# Designing a minibinder for an Erysipelotrichaceae protein

The target is an Erysipelotrichaceae bacterium protein annotated as "Transcriptional", or possibly one domain of it.

Target sequence: MKELIDALQQFLYLNRPSRNTGDLSVGERMVMMALSRHLPIDKKSMLPSELGIHLGLSRSAVTPLLNSLEAKNYLKREVNPHDRRQILIIPFSDKMNFHEKRQHQIEKNLSVLSMEEQKQLLDLIDKLNSYTTETRESNP

Starting binder: QPFFFDFDLEEQIIFRYMEAVEEMKGMSPEEAEQAFNQFAAMAEDAIEEVEDEEEKEDLRDLRRTLRRLMRDMLRRMQQ

Structure prediction before any mutation:
């Protein structure tokens, strides 16, 4: 029992998403996360003022981050054709694919297992999840 | 709402920071200070569980940065 628990904990730790060690500072990463969180599927741009509100930053703190991210090809800024006083922040979609990158890493790690081993693991995980779901419903 | 398996620990802390910032906009200064303290405690607890020392130091730098930003926000709310 203890060996299994230790192994599960180590598996979760080793398979946590890789730290983002790319070329982004903390502030730049915060900008990209805010864009990912707050742009709905059918909206592709955000105002600098909106971004500042989401991050709790002044306009003067946001601007250098946008300059740096644009220079690094994470986003572009365009004048709004319907209101030329506004500058729109438009992130590139391939720079916002955190889910896809994480899924690829998990798939790579699981591929060390044979197909039979993957099925067995799935069956065991499904059994555990079903028990947890039953326990929550029976003891809210 | 929580994206536990979609986010590394740094991203989880940033996500919680953004949630706290959004909540604080509707709060009194006293309530906002409580939200700041709750965020700081959560971040410290998460960082203490990290085994890799280099990762732990990076997360401490993140916590320091985010705490400074939140204190600046609290200061502006009291102006």
């Amino acid at each position: 029992m203890k060996e299994l628990i230790d192994a599960l904990q180590q598996f979760l730790y080793l398979n946590r998403p890789s730290r983002n060690t790319g070329d982004l500072s903390v502030g730049e990463r915060m900008v990209m996360m805010a864009l990912s969180r707050h742009l709905p599927i059918d909206k592709k741009s955000m105002l600098p003022s909106e971004l500042g509100i989401h991050l709790g930053l002044s306009r003067s703190a946001v601007t250098p981050l946008l300059n740096s991210l644009e220079a690094k090809n994470y986003l572009k800024r365009e004048v709004n054709p319907h209101d030329r006083r506004q500058i729109l922040i438009i992130p590139f979609s391939d720079k916002m694919n955190f889910h896809e990158k994480r899924q690829h890493q998990i798939e790579k790690n699981l591929s060390v297992l044979s197909m039979e081993e993957q099925k067995q693991l799935l069956d065991l995980i499904d059994k555990l999840n079903s028990y947890t779901t039953e326990t929550r419903e029976s003891n809210p | 709402q929580p994206f536990f398996f979609d986010f590394d620990l740094e991203e989880q802390i940033i996500f919680r920071y953004m949630e706290a910032v959004e909540e604080m906009k509707g709060m009194s200064p006293e309530e906002a200070e409580q939200a700041f303290n709750q965020f700081a405690a959560m971040a410290e607890d998460a960082i203490e569980e990290v085994e890799d020392e280099e990762e732990k130091e990076d997360l401490r730098d993140l916590r320091r940065t985010l705490r400074r930003l939140m204190r600046d926000m609290l200061r502006r709310m009291q102006q």

All structures and binding changes here are predictions from a computational model, not experimental observations.

## The binder's N-terminal loop and helix 1

Binder F7, in the N-terminal loop, only grazes target P17 and R102. How does F7->N affect the thermodynamic favourability of binding?

Result: It is predicted to go down. N7 grazes the same residues, while binder D8 and E11 lose contacts with target R29. Removing the ring may unsettle the loop. The starting design remains the incumbent, the best so far.

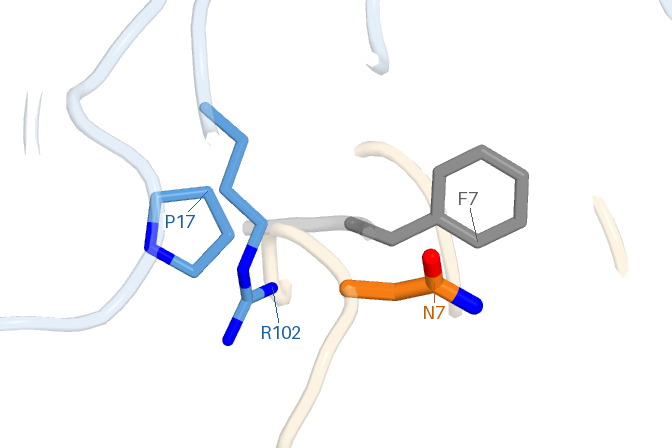
F7->N near target P17 and R102, with the old side chain gray, the new one orange and target residues blue. The close-ups each come from a single predicted structure, whose polar contacts are dashed; the discussion ignores those that don't recur across predictions.

Binder I14, in helix 1, rests against target M30 and M33. Does I14->M make the binder stickier?

Result: No, it is predicted to be less sticky, and the model finds no reliable pose. A compact, branched side chain probably suits these methionines better than a long, flexible one.

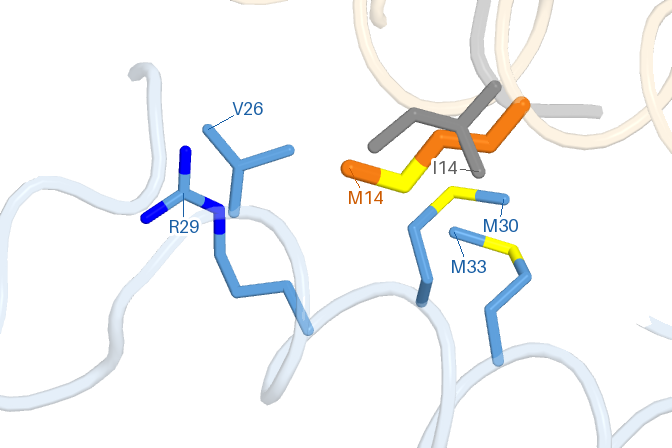
I14->M with target V26, R29, M30 and M33.

Binder F7 still just brushes target P17 and R102. Is F7->Y enhancing, neutral or detrimental for affinity?

Result: Enhancing, in the prediction, and this design becomes the incumbent. Y7 lies against target M33 and H99, and binder F4 reaches target R16. Tyrosine keeps the ring that asparagine lacks, and its hydroxyl may help seat it beside the polar histidine.

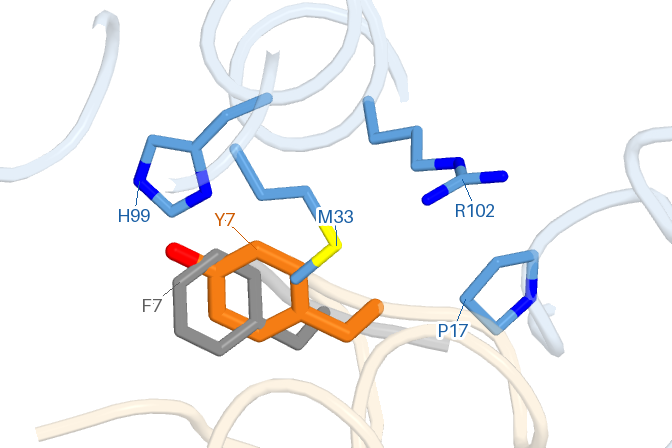
F7->Y with target P17, M33, H99 and R102.

## Along the binder's helices

In helix 1, binder E10 forms a salt bridge with target R29, and binder V21 skims target I53 through G56. In helix 3, binder E55 leans on target R19. What does E10->W/V21->Y/E55->D do to the favourability of binding?

Result: Predicted favourability falls sharply, with no dependable pose. Losing a charge pair while adding large rings could explain this, but the effects cannot be separated.

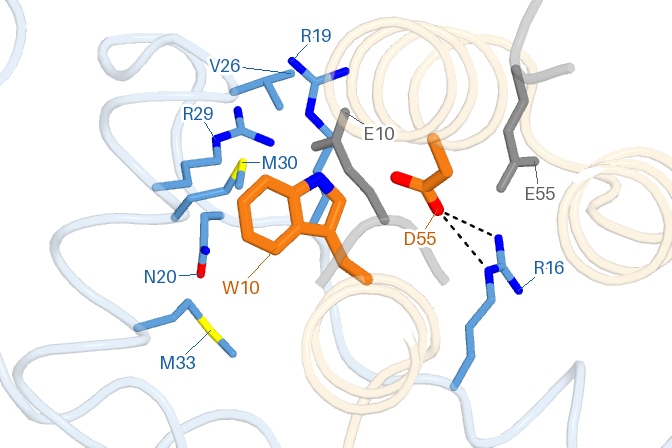
E10->W and E55->D with target residues including R16, R19 and R29.

Binder E10 pairs with target R29, and binder E11 pairs with target R29 and R102 while touching M33. Binder M18 contacts target M33, A34 and L55, whereas binder T65 has no steady partner. Is the binder stickier with E10->Q/E11->Q/M18->V/T65->W?

Result: No, it is predicted to be far less sticky and cannot be placed with confidence. Neutralizing both glutamates beside the target's arginines may contribute, as may the size changes at binder positions 18 and 65.

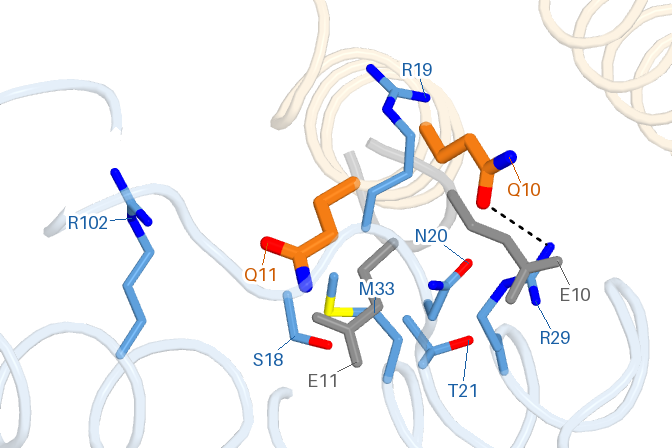
E10->Q and E11->Q with target residues including R29, M33 and R102.

Binder K25, in helix 1, touches target I53 and hydrogen-bonds to its backbone. Binder E48 in helix 2 and T65 in helix 3 make no lasting contact, and binder L69 meets target L57. How would you classify the effect of K25->R/E48->D/T65->I/L69->W on affinity?

Result: Enhancing, as modelled, and all four replacements enter the incumbent. R25 keeps the lysine's contacts, and D48 stays unengaged. I65 reaches target V26, while W69 spreads across target G27, M30 and L57. Fuller coverage of this nonpolar patch is a plausible cause, with the glycine leaving room for a broad ring, though no replacement is tested alone.

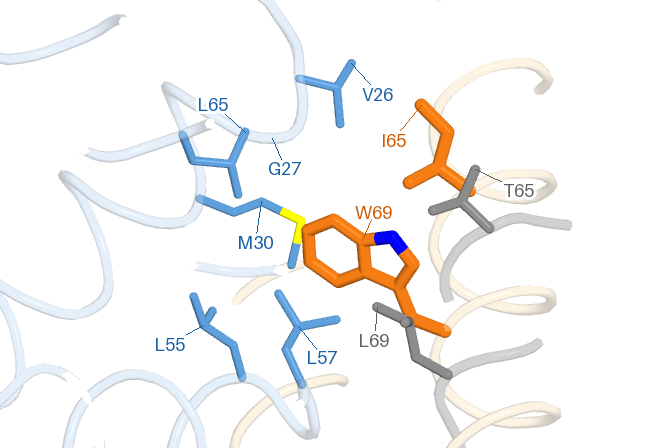
T65->I and L69->W with target V26, G27, M30, L55, L57 and L65.

Binder D58, in helix 3, forms a salt bridge with target R19. How is the favourability of binding affected by D58->E?

Result: It is predicted to be essentially unaffected, so the incumbent stays. E58 keeps the bridge and also lies along the arginine, while binder F5 loses target I106. The flexible arginine apparently accommodates either acid.

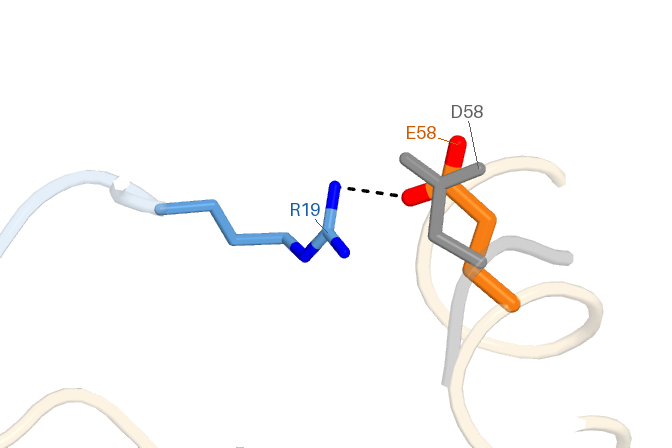
D58->E beside target R19.

In helix 1, binder F15 covers target M33 and R37, and binder E19 hardly reaches R37. In helix 3, binder L66 touches target M30, and binder W69 spans target G27, M30 and L57. Does F15->L/E19->R/L66->Y/W69->F make the binder stickier?

Result: No, the model makes it much less sticky and gives no trustworthy pose. Smaller side chains at binder positions 15 and 69 may leave gaps, and the new arginine may repel target R37, but neither explanation is isolated.

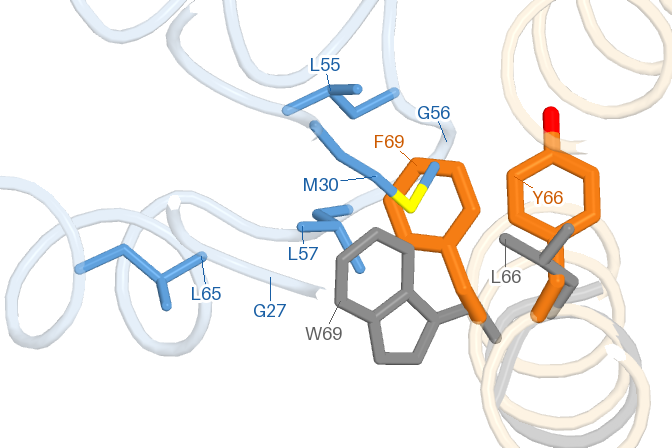
L66->Y and W69->F, laid onto the earlier design's pose, with target residues including G27, M30 and L57.

## Around the binder's loop and the start of helix 1

Binder E11 touches target M33 and pairs with target R102. Is E11->S enhancing, neutral or detrimental for affinity?

Result: Neutral, by prediction, and the incumbent is kept. S11 still touches M33, but the salt bridge disappears, as does the one between binder D8 and target R102. These bridges seem dispensable here, perhaps because solvent water competes for the charges.

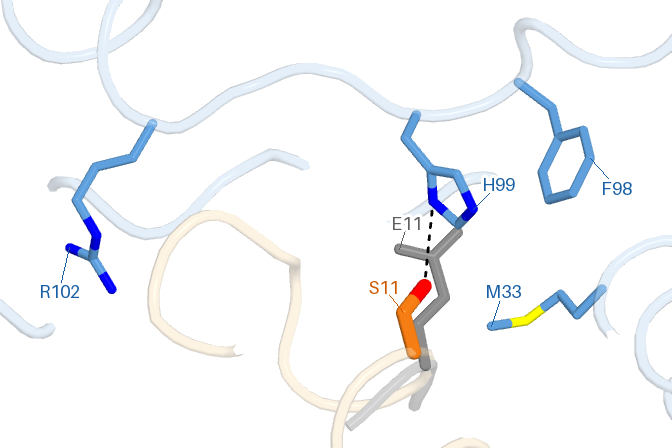
E11->S with target M33, F98, H99 and R102.

In the incumbent, binder Y7 lies against target F98 and H99, hydrogen-bonding to the latter. Binder E10 pairs with target R29, binder E19 grazes target R37, and binder I65 touches target V26. How does Y7->W/E10->Q/E19->R/I65->Q affect the favourability of binding?

Result: It goes down in the model. W7 holds H99 but loses F98, and Q10 trades the salt bridge for a hydrogen bond. Binder R19 puts positive charge near target R37, and Q65 loses its hold on V26. Poorer charge matching and lost nonpolar contact probably share the cost.

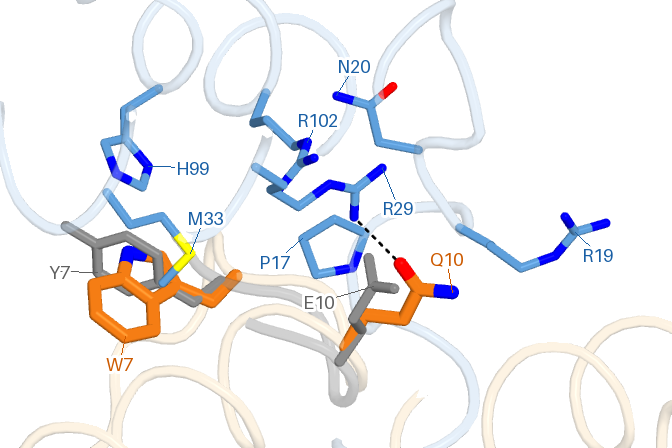
Y7->W and E10->Q with target residues including R29, H99 and R102.

Binder F5, in the loop, sits against target L12, N15 and I106. Is the binder stickier with F5->L?

Result: No, it is predicted to be about equally sticky, and F5 stays. L5 retains only N15, while binder L62 gains target V26 and binder W69 gains target L65. Those distant gains may offset the loss, or the ring may simply contribute little.

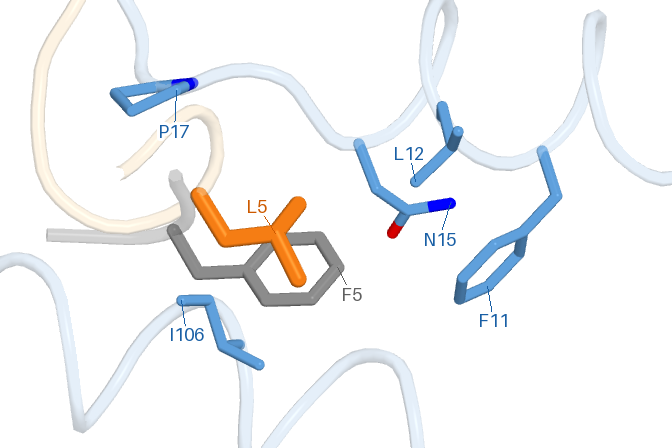
F5->L with target F11, L12, N15, P17 and I106.

## The target's M33 and R37 face and its surroundings

Binder M18 nestles among target M33, A34, R37 and L55. Binder I65 meets target V26, and binder R76, in helix 3, hydrogen-bonds to the backbone of target G56. How would you classify the effect of M18->V/I65->W/R76->N on affinity?

Result: Strongly detrimental, as computed, with no convincing pose. Valine at 18 and tryptophan at 65 also occur together in an earlier design that fares as badly. The first may be too short or the second too bulky, and asparagine may not reach G56.

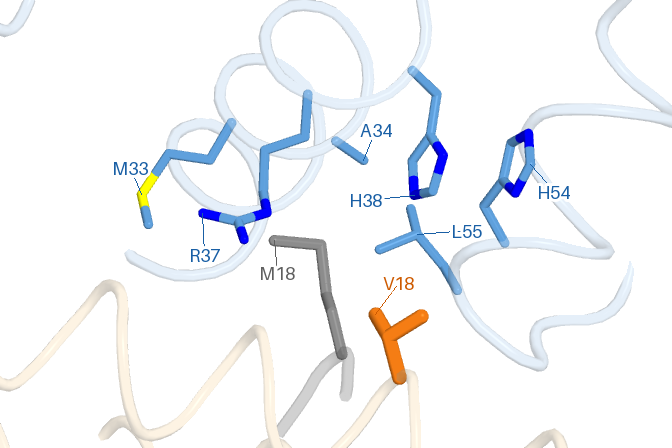
M18->V with target residues including M33, A34, R37 and L55.

Binder D6, in the loop, makes a backbone hydrogen bond with target R102. Binder F15 covers target M33 and R37, and binder I65 touches target V26. What happens to the favourability of binding with D6->W/F15->K/I65->M?

Result: It is predicted to go down. W6 finds no steady partner and K15 scarcely touches R37, although M65 keeps V26. Binder F4, F5 and Y7 also lose contacts. A displaced loop and a positive charge replacing the ring beside R37 are both plausible causes.

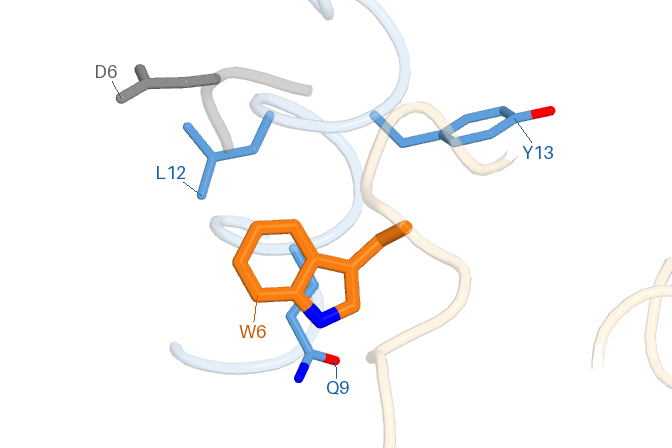
D6->W, with the old binder laid onto the new pose, and target Q9, L12 and Y13.

Binder F15 rests on target M33 and R37. Does F15->Y make the binder stickier?

Result: No, predicted stickiness is about the same, and F15 stays. Y15 makes the same contacts, which suggests that the ring does the work and the hydroxyl adds little.

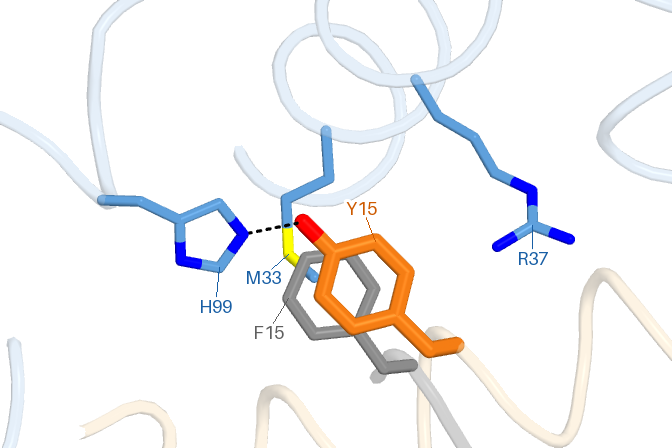
F15->Y with target M33, R37 and H99.

Binder D6 bonds to target R102 through the backbone, binder M18 contacts target M33, A34, R37 and L55, and binder L66 touches target M30. Is D6->Q/M18->L/L66->F enhancing, neutral or detrimental for affinity?

Result: Enhancing, according to the model, and this design becomes the incumbent. Q6 makes backbone hydrogen bonds with target H99 and R102, plus a hydrogen bond to Q103. L18 keeps A34 and R37, while F66 only skims M30. Binder V21 now meets target L55, and binder L62 meets target V26 and M30. Better loop anchoring and repacking may both help, but no single replacement can take the credit.

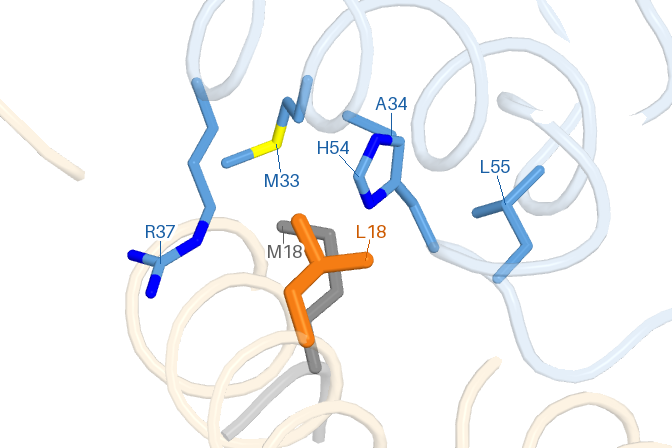
M18->L with target M33, A34, R37, H54 and L55.

Binder Y7 rests on target H99. Binder D8 touches target R19, hydrogen-bonds to the backbone of N20 and pairs with R102. Binder R25 bonds to the backbone of target I53, and binder E54, in helix 3, grazes target R19. How does Y7->W/D8->L/R25->Y/E54->P affect the favourability of binding?

Result: It drops steeply in the prediction, leaving no credible pose. Leucine cannot reproduce the aspartate's polar contacts, and proline may distort the helix, though the individual costs are unknown.

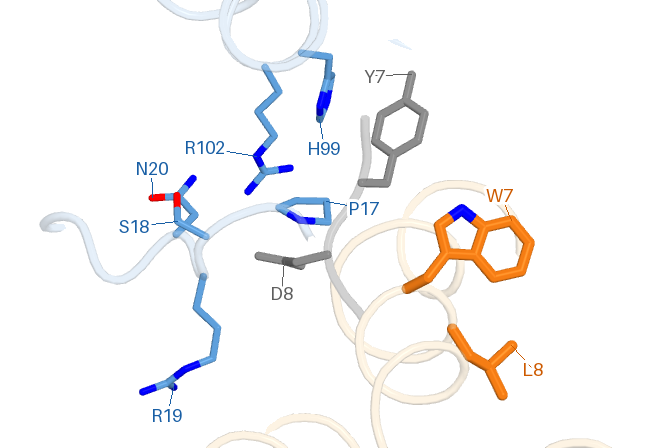
Y7->W and D8->L, laid onto the earlier design's pose, with target residues including R19, N20, H99 and R102.

## What the target wants from a binder

The best design carries D6->Q/F7->Y/M18->L/K25->R/E48->D/T65->I/L66->F/L69->W. It is predicted to bind far better than the start, with a confidently modelled interface.

Final binder: QPFFFQYDLEEQIIFRYLEAVEEMRGMSPEEAEQAFNQFAAMAEDAIDEVEDEEEKEDLRDLRRIFRRWMRDMLRRMQQ

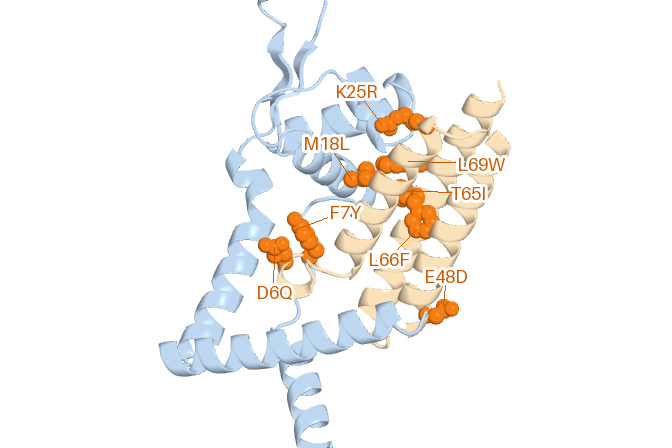
The whole final complex, with the target pale blue, the binder pale orange and side chains that differ from the start as orange spheres.

The predictions favor a nonpolar centre over target V26, G27, M30, M33, A34, L55 and L57. The binder supplies it with I14, a ring at 15, Y17, L18 and V21 from helix 1, and L62, I65 and W69 from helix 3. In the binder's loop they favor tyrosine at 7 against target H99, the only gain traced to one replacement, with a hydrogen-bonding glutamine beside it at 6.

Around that centre, the favored designs set binder acids against target arginines: D8 with R102, E10 with R29, E22 with R37 and D58 with R19. Binder R25 and R76 hydrogen-bond to the target's backbone at I53 and G56. The model tolerates leucine at binder position 5, serine at 11, tyrosine at 15 and glutamate at 58.

The predictions disfavor asparagine at binder position 7 and methionine at 14. On weaker evidence, drawn from combined replacements, they also argue against positive charge facing target R37, removing the acids at binder positions 8 and 10, and pairing valine at 18 with tryptophan at 65.